# Reading a minibinder's interface with a ferritin-like protein

Our starting design is a 94-residue helical minibinder that lies against a bacterial ferritin-like domain-containing protein. All structures and binding outcomes here come from computation, and none has been measured.

Target sequence: MKAIEQELIATALPYWTAEATIVRRFFKSKPTREDHIFWLKAQLWKELHPVDGYFTGLQRELNSLVASFPEIDKTINRHEYHSLLQQLTQEFNHYVLMADVLEYLLGHPVSVADTFQLPQEKKLGDIRRNYATSGSAVDKAAVLVTEGGGARMFLEGRKLKGGRLERMIASAMEIVYQDEKNHYKEAAREAARAVRNKQDLARMKKAVHEVSLQRVYMRNEMFKEPLTNQEIESVVASHTPNRSDALKVDHG

Starting design: MTKITKENFVQDVLENYLYATDEFFKLKSMGGKENAEKGGNVLKEVIAFLKAALKEVKDSGEGDDYAETLLENTIDDLELELEDNEEEMAEAAQ

Co-folded model of the target and the binder:
């Protein structure tokens, strides 16, 4: 259980590092107002469409909670229901915080019309959806593990120093980081429970690699291409070897 | 602990991460205050090793921000685990 959990985290870590490096380079480049507006509009779209890449994600979760309200203390434990409400509230608050920053930059109220889905985000959504609908619990779990890259990005953003804009970004990123910092461990723990054999683990790691790579392309586009294609290729070449491949070590 | 080389930098850092977490959870699964303390000491030793590597990367002047980010993120992850372990031990002592 723990060994598989750790292997999944280690598989994703080079990609999460690339996402954080992208953000680090972007903020060091002294981005223009327009550069900030661009990534914020894309990030706001993403905040409204968690997991499946569609706006209905949060709306679907809310509808599910409304539908299950009569089941509290019957088929749904009240503490579980409270936890789901907290999760939904946290996810929406991330939108609120980023929207407040964008509103400050634009000088007018923000709406859904002020957001957009970038091409690499659409590809990411398609890949995640294919895994989520494959009928495999292994594939579904793998998608959730890859979300840790968001936490690493927010860790970088919370360090931002400067004037009012930078302070607003850093404050928003701090709250999102604190909400997200342990979610990847929880996701990896649940994913490890879905692995029954070496074939499941290999399948899960393949999904983690594919989704995590597309997340790097998505972040690179969002932040105006701080990484070169060669640098992204280097991240791919550096992925964690399978720990079950001990025979390669013995040959050395 | 695995020596961190320029040729295998990412792999070497990941090997140290896996060593730290494997040993920590192995010790923690054995239960008891002594094993929790031993596990915490493993985390501290690897954190210190990684911090020394980070200092070397920063002192090189090459500006390898991917390498710095990887080390910093790995250290942060281990420090979070260490903090959780210390909180658990403090709660158990009450």
């Amino acid at each position: 259980m723990k060994a598989i959990e750790q292997e999944l985290i280690a598989t994703a870590l080079p990609y999460w590092t690339a996402e954080a490096t992208i953000v680090r380079r972007f903020f060091k480049s002294k981005p223009t107002r327009e550069d900030h507006i661009f990534w914020l509009k894309a990030q706001l779209w993403k905040e409204l469409h968690p997991v499946d890449g569609y706006f209905t994600g949060l709306q679907r979760e809310l509808n599910s909670l409304v539908a299950s309200f009569p089941e509290i203390d019957k088929t749904i434990n009240r503490h579980e229901y409270h936890s789901l409400l907290q999760q939904l509230t946290q996810e929406f608050n991330h939108y609120v915080l980023m929207a407040d920053v964008l509103e400050y930059l634009l000088g007018h109220p923000v709406s859904v019309a002020d957001t957009f889905q970038l091409p690499q985000e659409k590809k990411l959504g398609d890949i995640r959806r294919n895994y989520a609908t494959s009928g495999s619990a292994v594939d579904k779990a793998a998608v959730l593990v890859t979300e840790g890259g968001g936490a690493r990005m927010f860790l970088e953003g919370r360090k931002l120093k400067g004037g009012r804009l930078e302070r607003m970004i850093a404050s928003a990123m701090e709250i999102v980081y604190q909400d997200e910092k342990n979610h990847y461990k929880e996701a990896a723990r649940e994913a490890a429970r879905a692995v029954r054999n070496k074939q499941d683990l290999a399948r899960m790691k393949k999904a983690v690699h594919e989704v995590s790579l597309q997340r790097v392309y998505m972040r690179n586009e969002m932040f105006k291409e701080p990484l070169t294609n060669q640098e992204i290729e280097s991240v791919v070449a550096s992925h964690t070897p399978n720990r079950s491949d001990a025979l390669k070590v013995d040959h050395g | 602990m695995t020596k961190i080389t320029k040729e295998n930098f990412v792999q070497d850092v990941l090997e140290n991460y896996l060593y730290a977490t494997d040993e920590f959870f192995k010790l923690k699964s054995m239960g008891g205050k002594e094993n929790a303390e031993k596990g915490g000491n493993v985390l501290k030793e690897v954190i210190a090793f990684l911090k020394a590597a980070l200092k070397e990367v920063k002192d090189s002047g090459e500006g390898d921000d991917y390498a710095e980010t990887l080390l910093e993120n790995t250290i942060d992850d281990l420090e979070l685990e260490l903090e959780d372990n210390e909180e658990e031990m403090a709660e158990a002592a009450q």

The binder's first helix lays V10, L14, Y17 and L18 along a largely nonpolar strip formed by target I9, A10, L13 and P14. On its third helix, Y66, T69 and L70 gather around target T17. That helix also forms salt bridges: binder D65 with target R25, binder E72 with target R24 and K159, and binder D77 and E81 with target K185.

## 1. N35M and T69V

What happens when N35M in the second helix joins T69V in the third? The pair is predicted to boost binding and becomes the baseline. Valine gives up threonine's hydrogen bond to target R24 but rests against target T17, A20, T21 and R24, suggesting that this patch suits a nonpolar group. Binder position 35 makes no lasting contact either way, though its contribution cannot be separated.

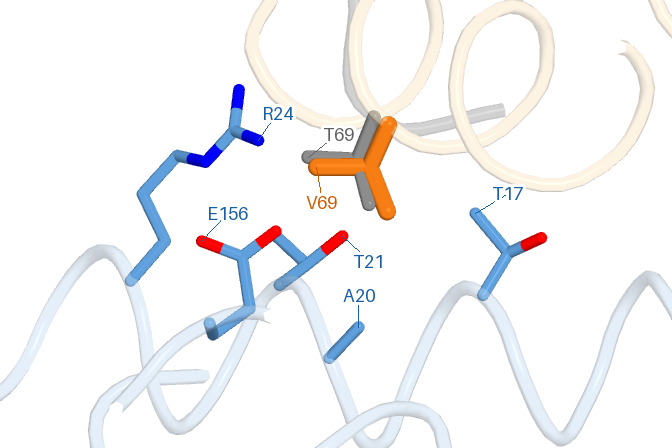
T69V beside target T17, A20, T21 and R24, with the old side chain gray, the new one orange and target residues blue. Here and below, any dashes link polar atoms that lie close in one sampled model; some don't hold up in repeat predictions, and the text doesn't count them.

## 2. Y17M and E72M

How do two methionines, Y17M and E72M, fare? This mutant is a far poorer predicted binder, and it cannot be placed reliably on the target. In the baseline, binder Y17 hydrogen-bonds to target Q6 and covers target I9, A10 and L13, while binder E72 pairs with target R24 and K159. Methionine offers neither ring nor charge, and either loss could matter.

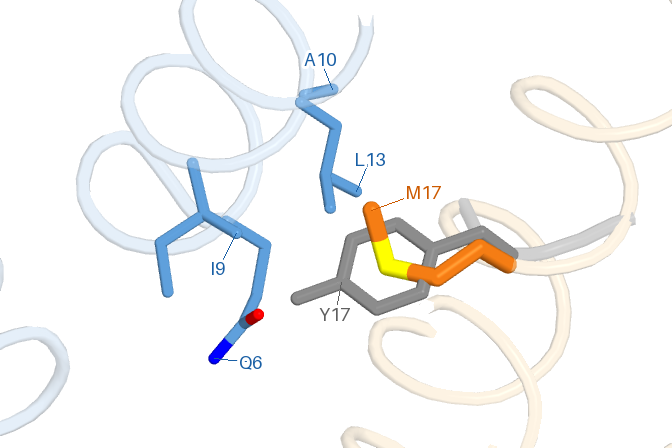
Y17M overlaid on the baseline pose, near target Q6, I9, A10 and L13.

## 3. E23Q

What does removing a first-helix charge with E23Q do? Predicted binding is essentially unchanged, so the baseline stays. Neither side chain engages the target consistently, which probably explains the indifference.

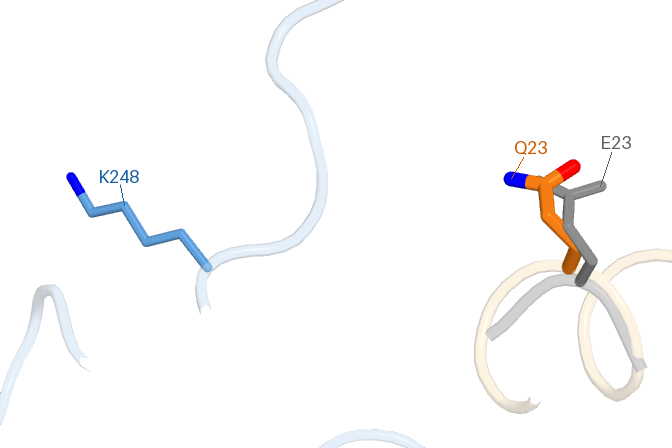
E23Q shown with target K248.

## 4. L14Q and V69A

Suppose we combine L14Q with V69A: which way does the prediction move? The mutant is inferior by the score. Glutamine hydrogen-bonds to the backbone of target A10 but loses leucine's contact with target L13, and alanine only grazes the patch valine covered. New salt bridges elsewhere apparently fail to repay the lost nonpolar contact.

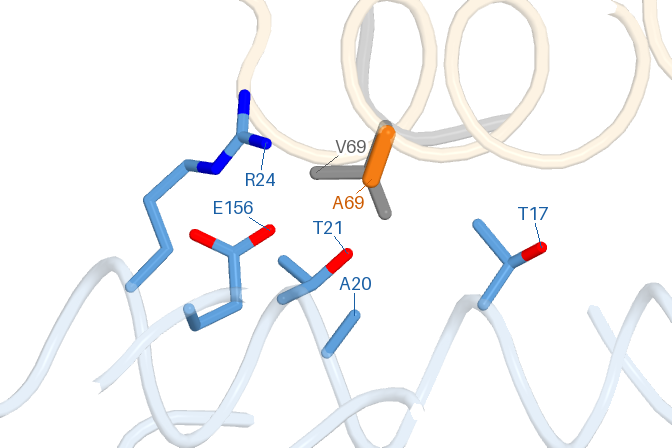
V69A facing target T17, A20, T21 and R24.

## 5. T2N

And T2N, in the binder's opening loop? It is about level with the baseline by the score and is set aside. Neither threonine nor asparagine holds a contact with the target here.

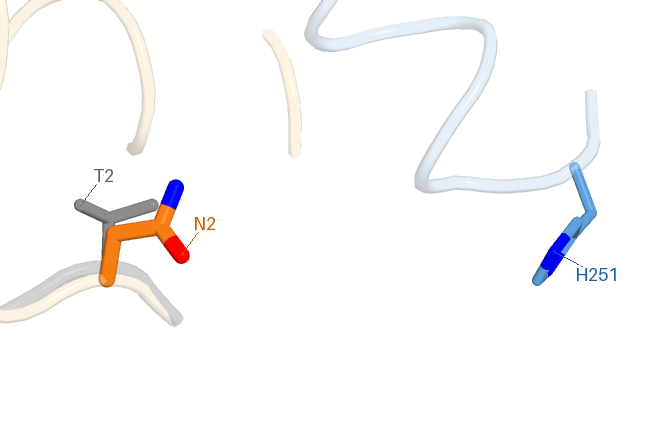
T2N shown with target H251.

## 6. N73K

What follows when N73K adds a positive charge to the third helix? The change is predicted to diminish binding. Asparagine lay against target R152, whereas lysine finds no stable partner. The binder shifts, and its V69 leaves target A20. Repulsion between lysine and arginine is a plausible cause.

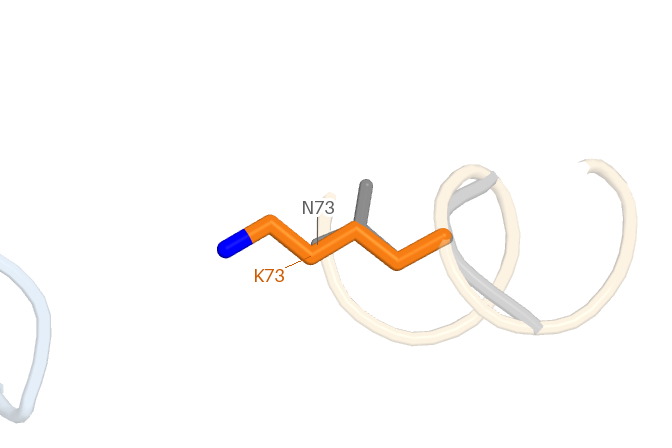
N73K with the old binder overlaid on the new pose and no target residue near enough to draw.

## 7. Y66R and E68K

Where do Y66R and E68K leave us? Predicted binding stays about the same, and the baseline is retained. Binder Y66 had hydrogen-bonded to the backbone of target P14, and binder E68 had paired with target R24. Now the binder sits differently, with its arginine reaching target E7 and its lysine unpartnered. A tie in another pose says little about what the original pose needs.

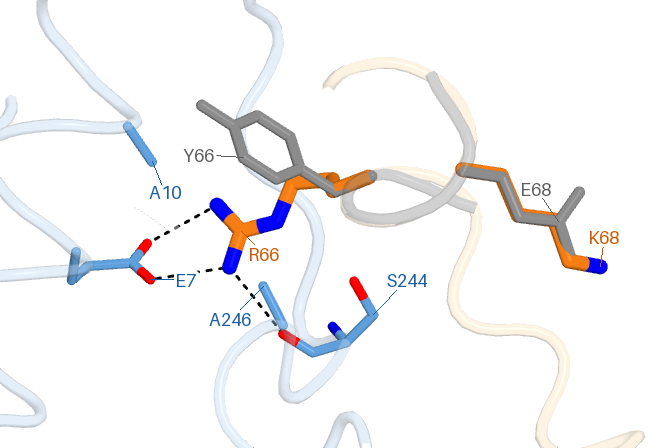
Y66R and E68K near target E7, A10, S244 and A246, with the old binder overlaid on the new pose.

## 8. D65W and L70N

How does the third helix respond to D65W with L70N? The result is far inferior by the score, with no dependable bound arrangement. Tryptophan cannot reproduce aspartate's salt bridge to target R25, and asparagine puts a polar group where leucine met target T17. Either or both could be responsible.

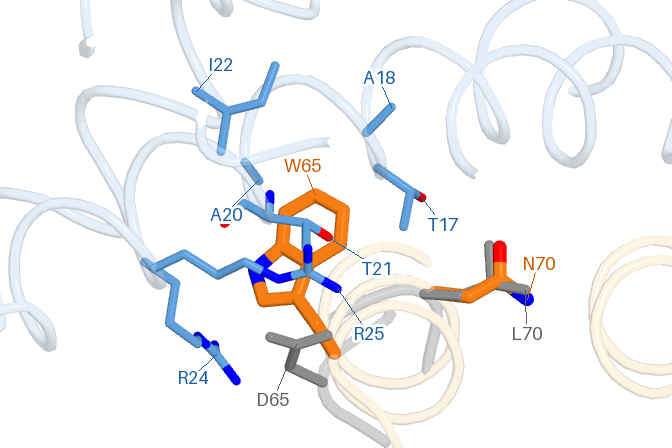
D65W and L70N overlaid on the baseline pose, near target T17, T21, R24 and R25.

## 9. Y19F and D65H

What about Y19F together with D65H? They are predicted to diminish binding greatly. Histidine loses the salt bridge to target R25, and the binder adopts another pose. Position 19 on the binder's first helix has no regular partner before or after, so suspicion falls on the missing acid, although this mutant does not isolate it.

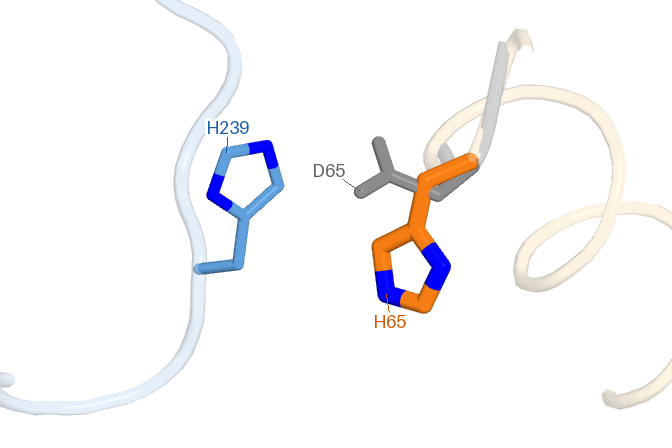
D65H near target H239, with the old binder overlaid on the new pose.

## 10. F25Y and V69L

What comes of two slightly larger side chains, F25Y and V69L? We get a better predicted binder, and both changes enter the baseline. Binder position 25 touches target Q6 with either ring. Leucine keeps target A20, T21 and R24 and reaches target E156, while leaving target T17, which now hydrogen-bonds to binder N73. Fuller coverage of this patch may explain the gain, but the tyrosine could contribute too.

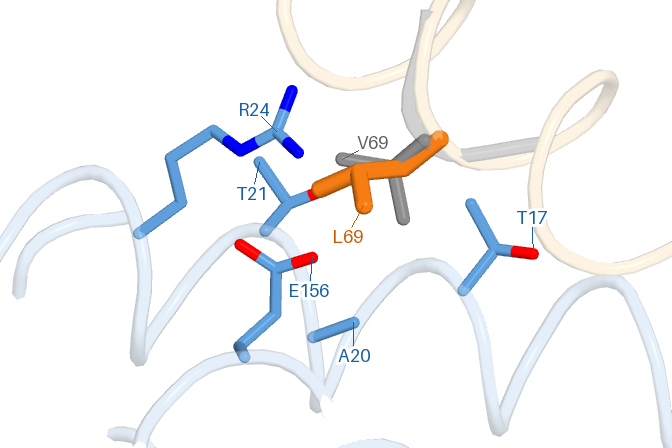
V69L among target T17, A20, T21, R24 and E156.

## 11. D77L

What if D77L trades a third-helix acid for a hydrocarbon? This single change is predicted to boost binding and is carried forward. Aspartate had a hydrogen bond to target Y184 and a salt bridge to target K185; leucine instead nestles against target L13 and Y184. Binder D84 picks up a bridge to target K185. The site seems to prefer nonpolar contact, perhaps because stripping water from an acid is costly.

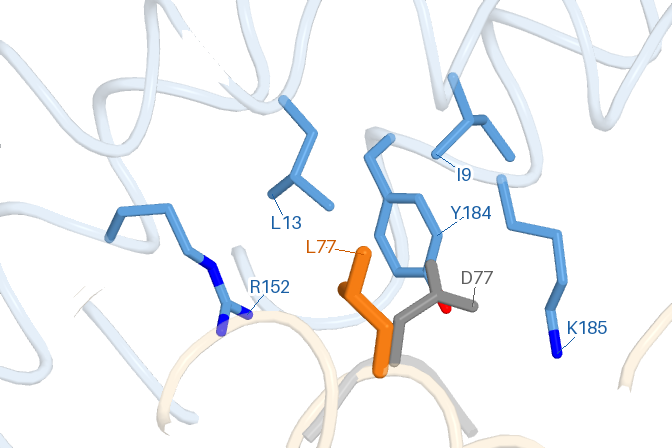
D77L beside target L13, R152, Y184 and K185.

## 12. D22F and N73I

How do two more nonpolar replacements, D22F and N73I, compare? The mutant is a comparable predicted binder, and neither change is kept. Phenylalanine meets target A3 and Q6, where aspartate only brushed the former. Isoleucine contacts target L13, T17 and R152 but gives up asparagine's hydrogen bond to that threonine. Gains and losses may cancel.

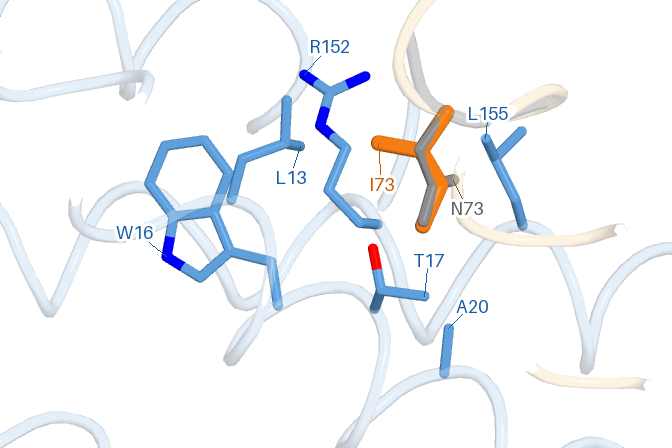
N73I among target L13, W16, T17 and R152.

## 13. T21N and D22Q

What do neighboring amides, T21N and D22Q, do in the first helix? Predicted binding hardly moves, and the baseline stands. Asparagine leans on target Q6 as threonine did, while glutamine drops only a glancing contact with target A3.

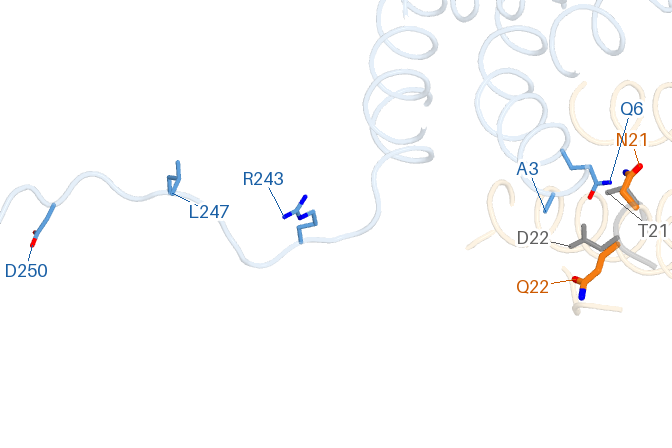
T21N and D22Q with target A3, Q6, R243, L247 and D250.

## 14. K26R and L77W

Where does K26R combined with L77W land? It is a poorer predicted binder than the baseline. Binder position 26 stays out of the interface. Tryptophan retains leucine's partners and adds target W16, G149 and R152, yet binder D76 loses its hydrogen bond to target Y177, and binder D65 its bridge to target K28. The bulky ring may unsettle the rest of the helix.

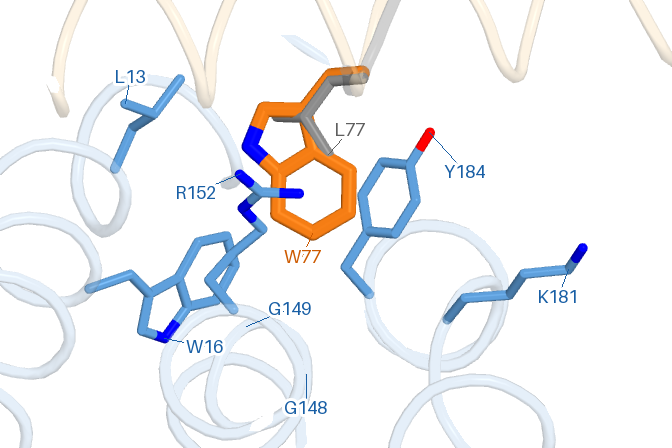
L77W surrounded by target L13, W16, G149, R152 and Y184.

## 15. Y17F and E81S

What is the effect of Y17F alongside E81S? The mutant roughly matches the baseline by the score and is not adopted. Phenylalanine loses the hydrogen bond to target Q6 but still lies against target Q6 and I9. Serine loses the salt bridge to target K185. Neither polar interaction appears essential.

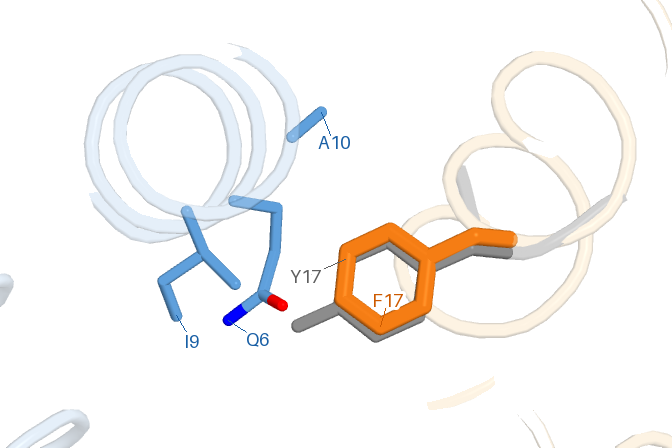
Y17F against target Q6, I9 and A10.

## 16. L18D and Y66A

How does the design fare with L18D and Y66A? The pair is predicted to diminish binding. Aspartate scarcely reaches target A10, which leucine covered. Alanine loses tyrosine's hydrogen bond to the target P14 backbone and its contacts with target A18 and V235. Binder V10 and L14 also let go of target P14, suggesting a wider loosening.

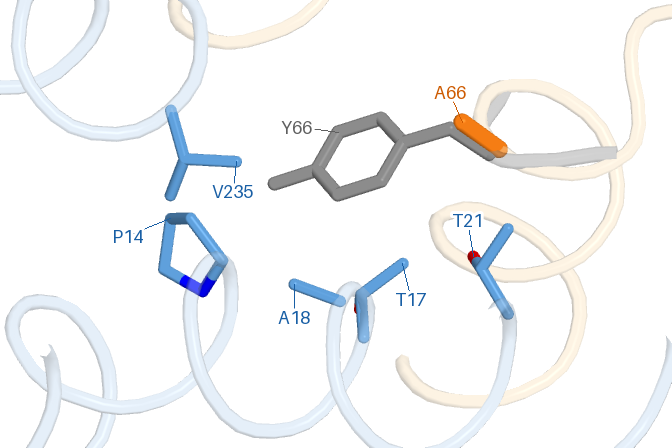
Y66A opposite target P14, T17, A18, T21 and V235.

## What this target wants

The best design overall is mutant 11, which carries F25Y, N35M, T69L and D77L and is a far better predicted binder than the start.

Final design: MTKITKENFVQDVLENYLYATDEFYKLKSMGGKEMAEKGGNVLKEVIAFLKAALKEVKDSGEGDDYAELLLENTIDLLELELEDNEEEMAEAAQ

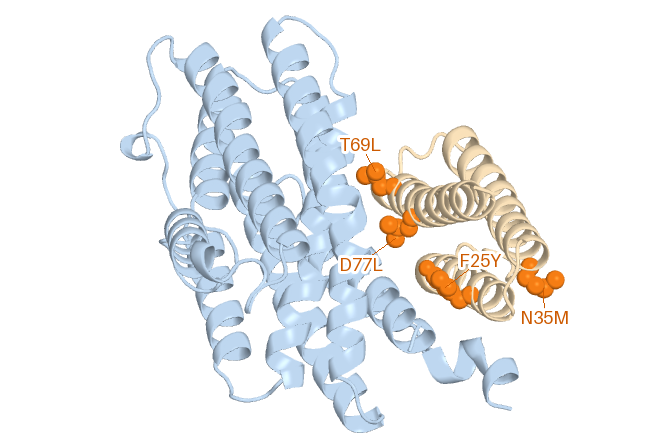
The whole final complex, with the target pale blue, the binder pale orange and side chains that differ from the start as orange spheres.

The predictions favor a nonpolar center built from two binder helices. On the first, V10, L14, L18 and an aromatic ring at position 17 cover the target strip from I9 to P14. On the third, Y66 and L70 meet target T17, and leucine is favored at binder positions 69 and 77. The evidence is cleanest at 77, where leucine was introduced alone.

Around this center, the predictions favor acids facing the target's basic residues, notably binder D65 opposite target R25 and K28, and probably binder E72 opposite target R24 and K159. Binder E81 appears dispensable, and binder positions 2, 21, 22 and 23 tolerate the replacements tried.

The clearest thing to avoid is lysine at binder position 73, beside target R152. With less certainty, because the changes came in pairs, the predictions also disfavor polar residues at binder positions 14, 18 and 70, alanine at 66 or 69, tryptophan at 77, and loss of the ring at 17 or the acids at 65 and 72.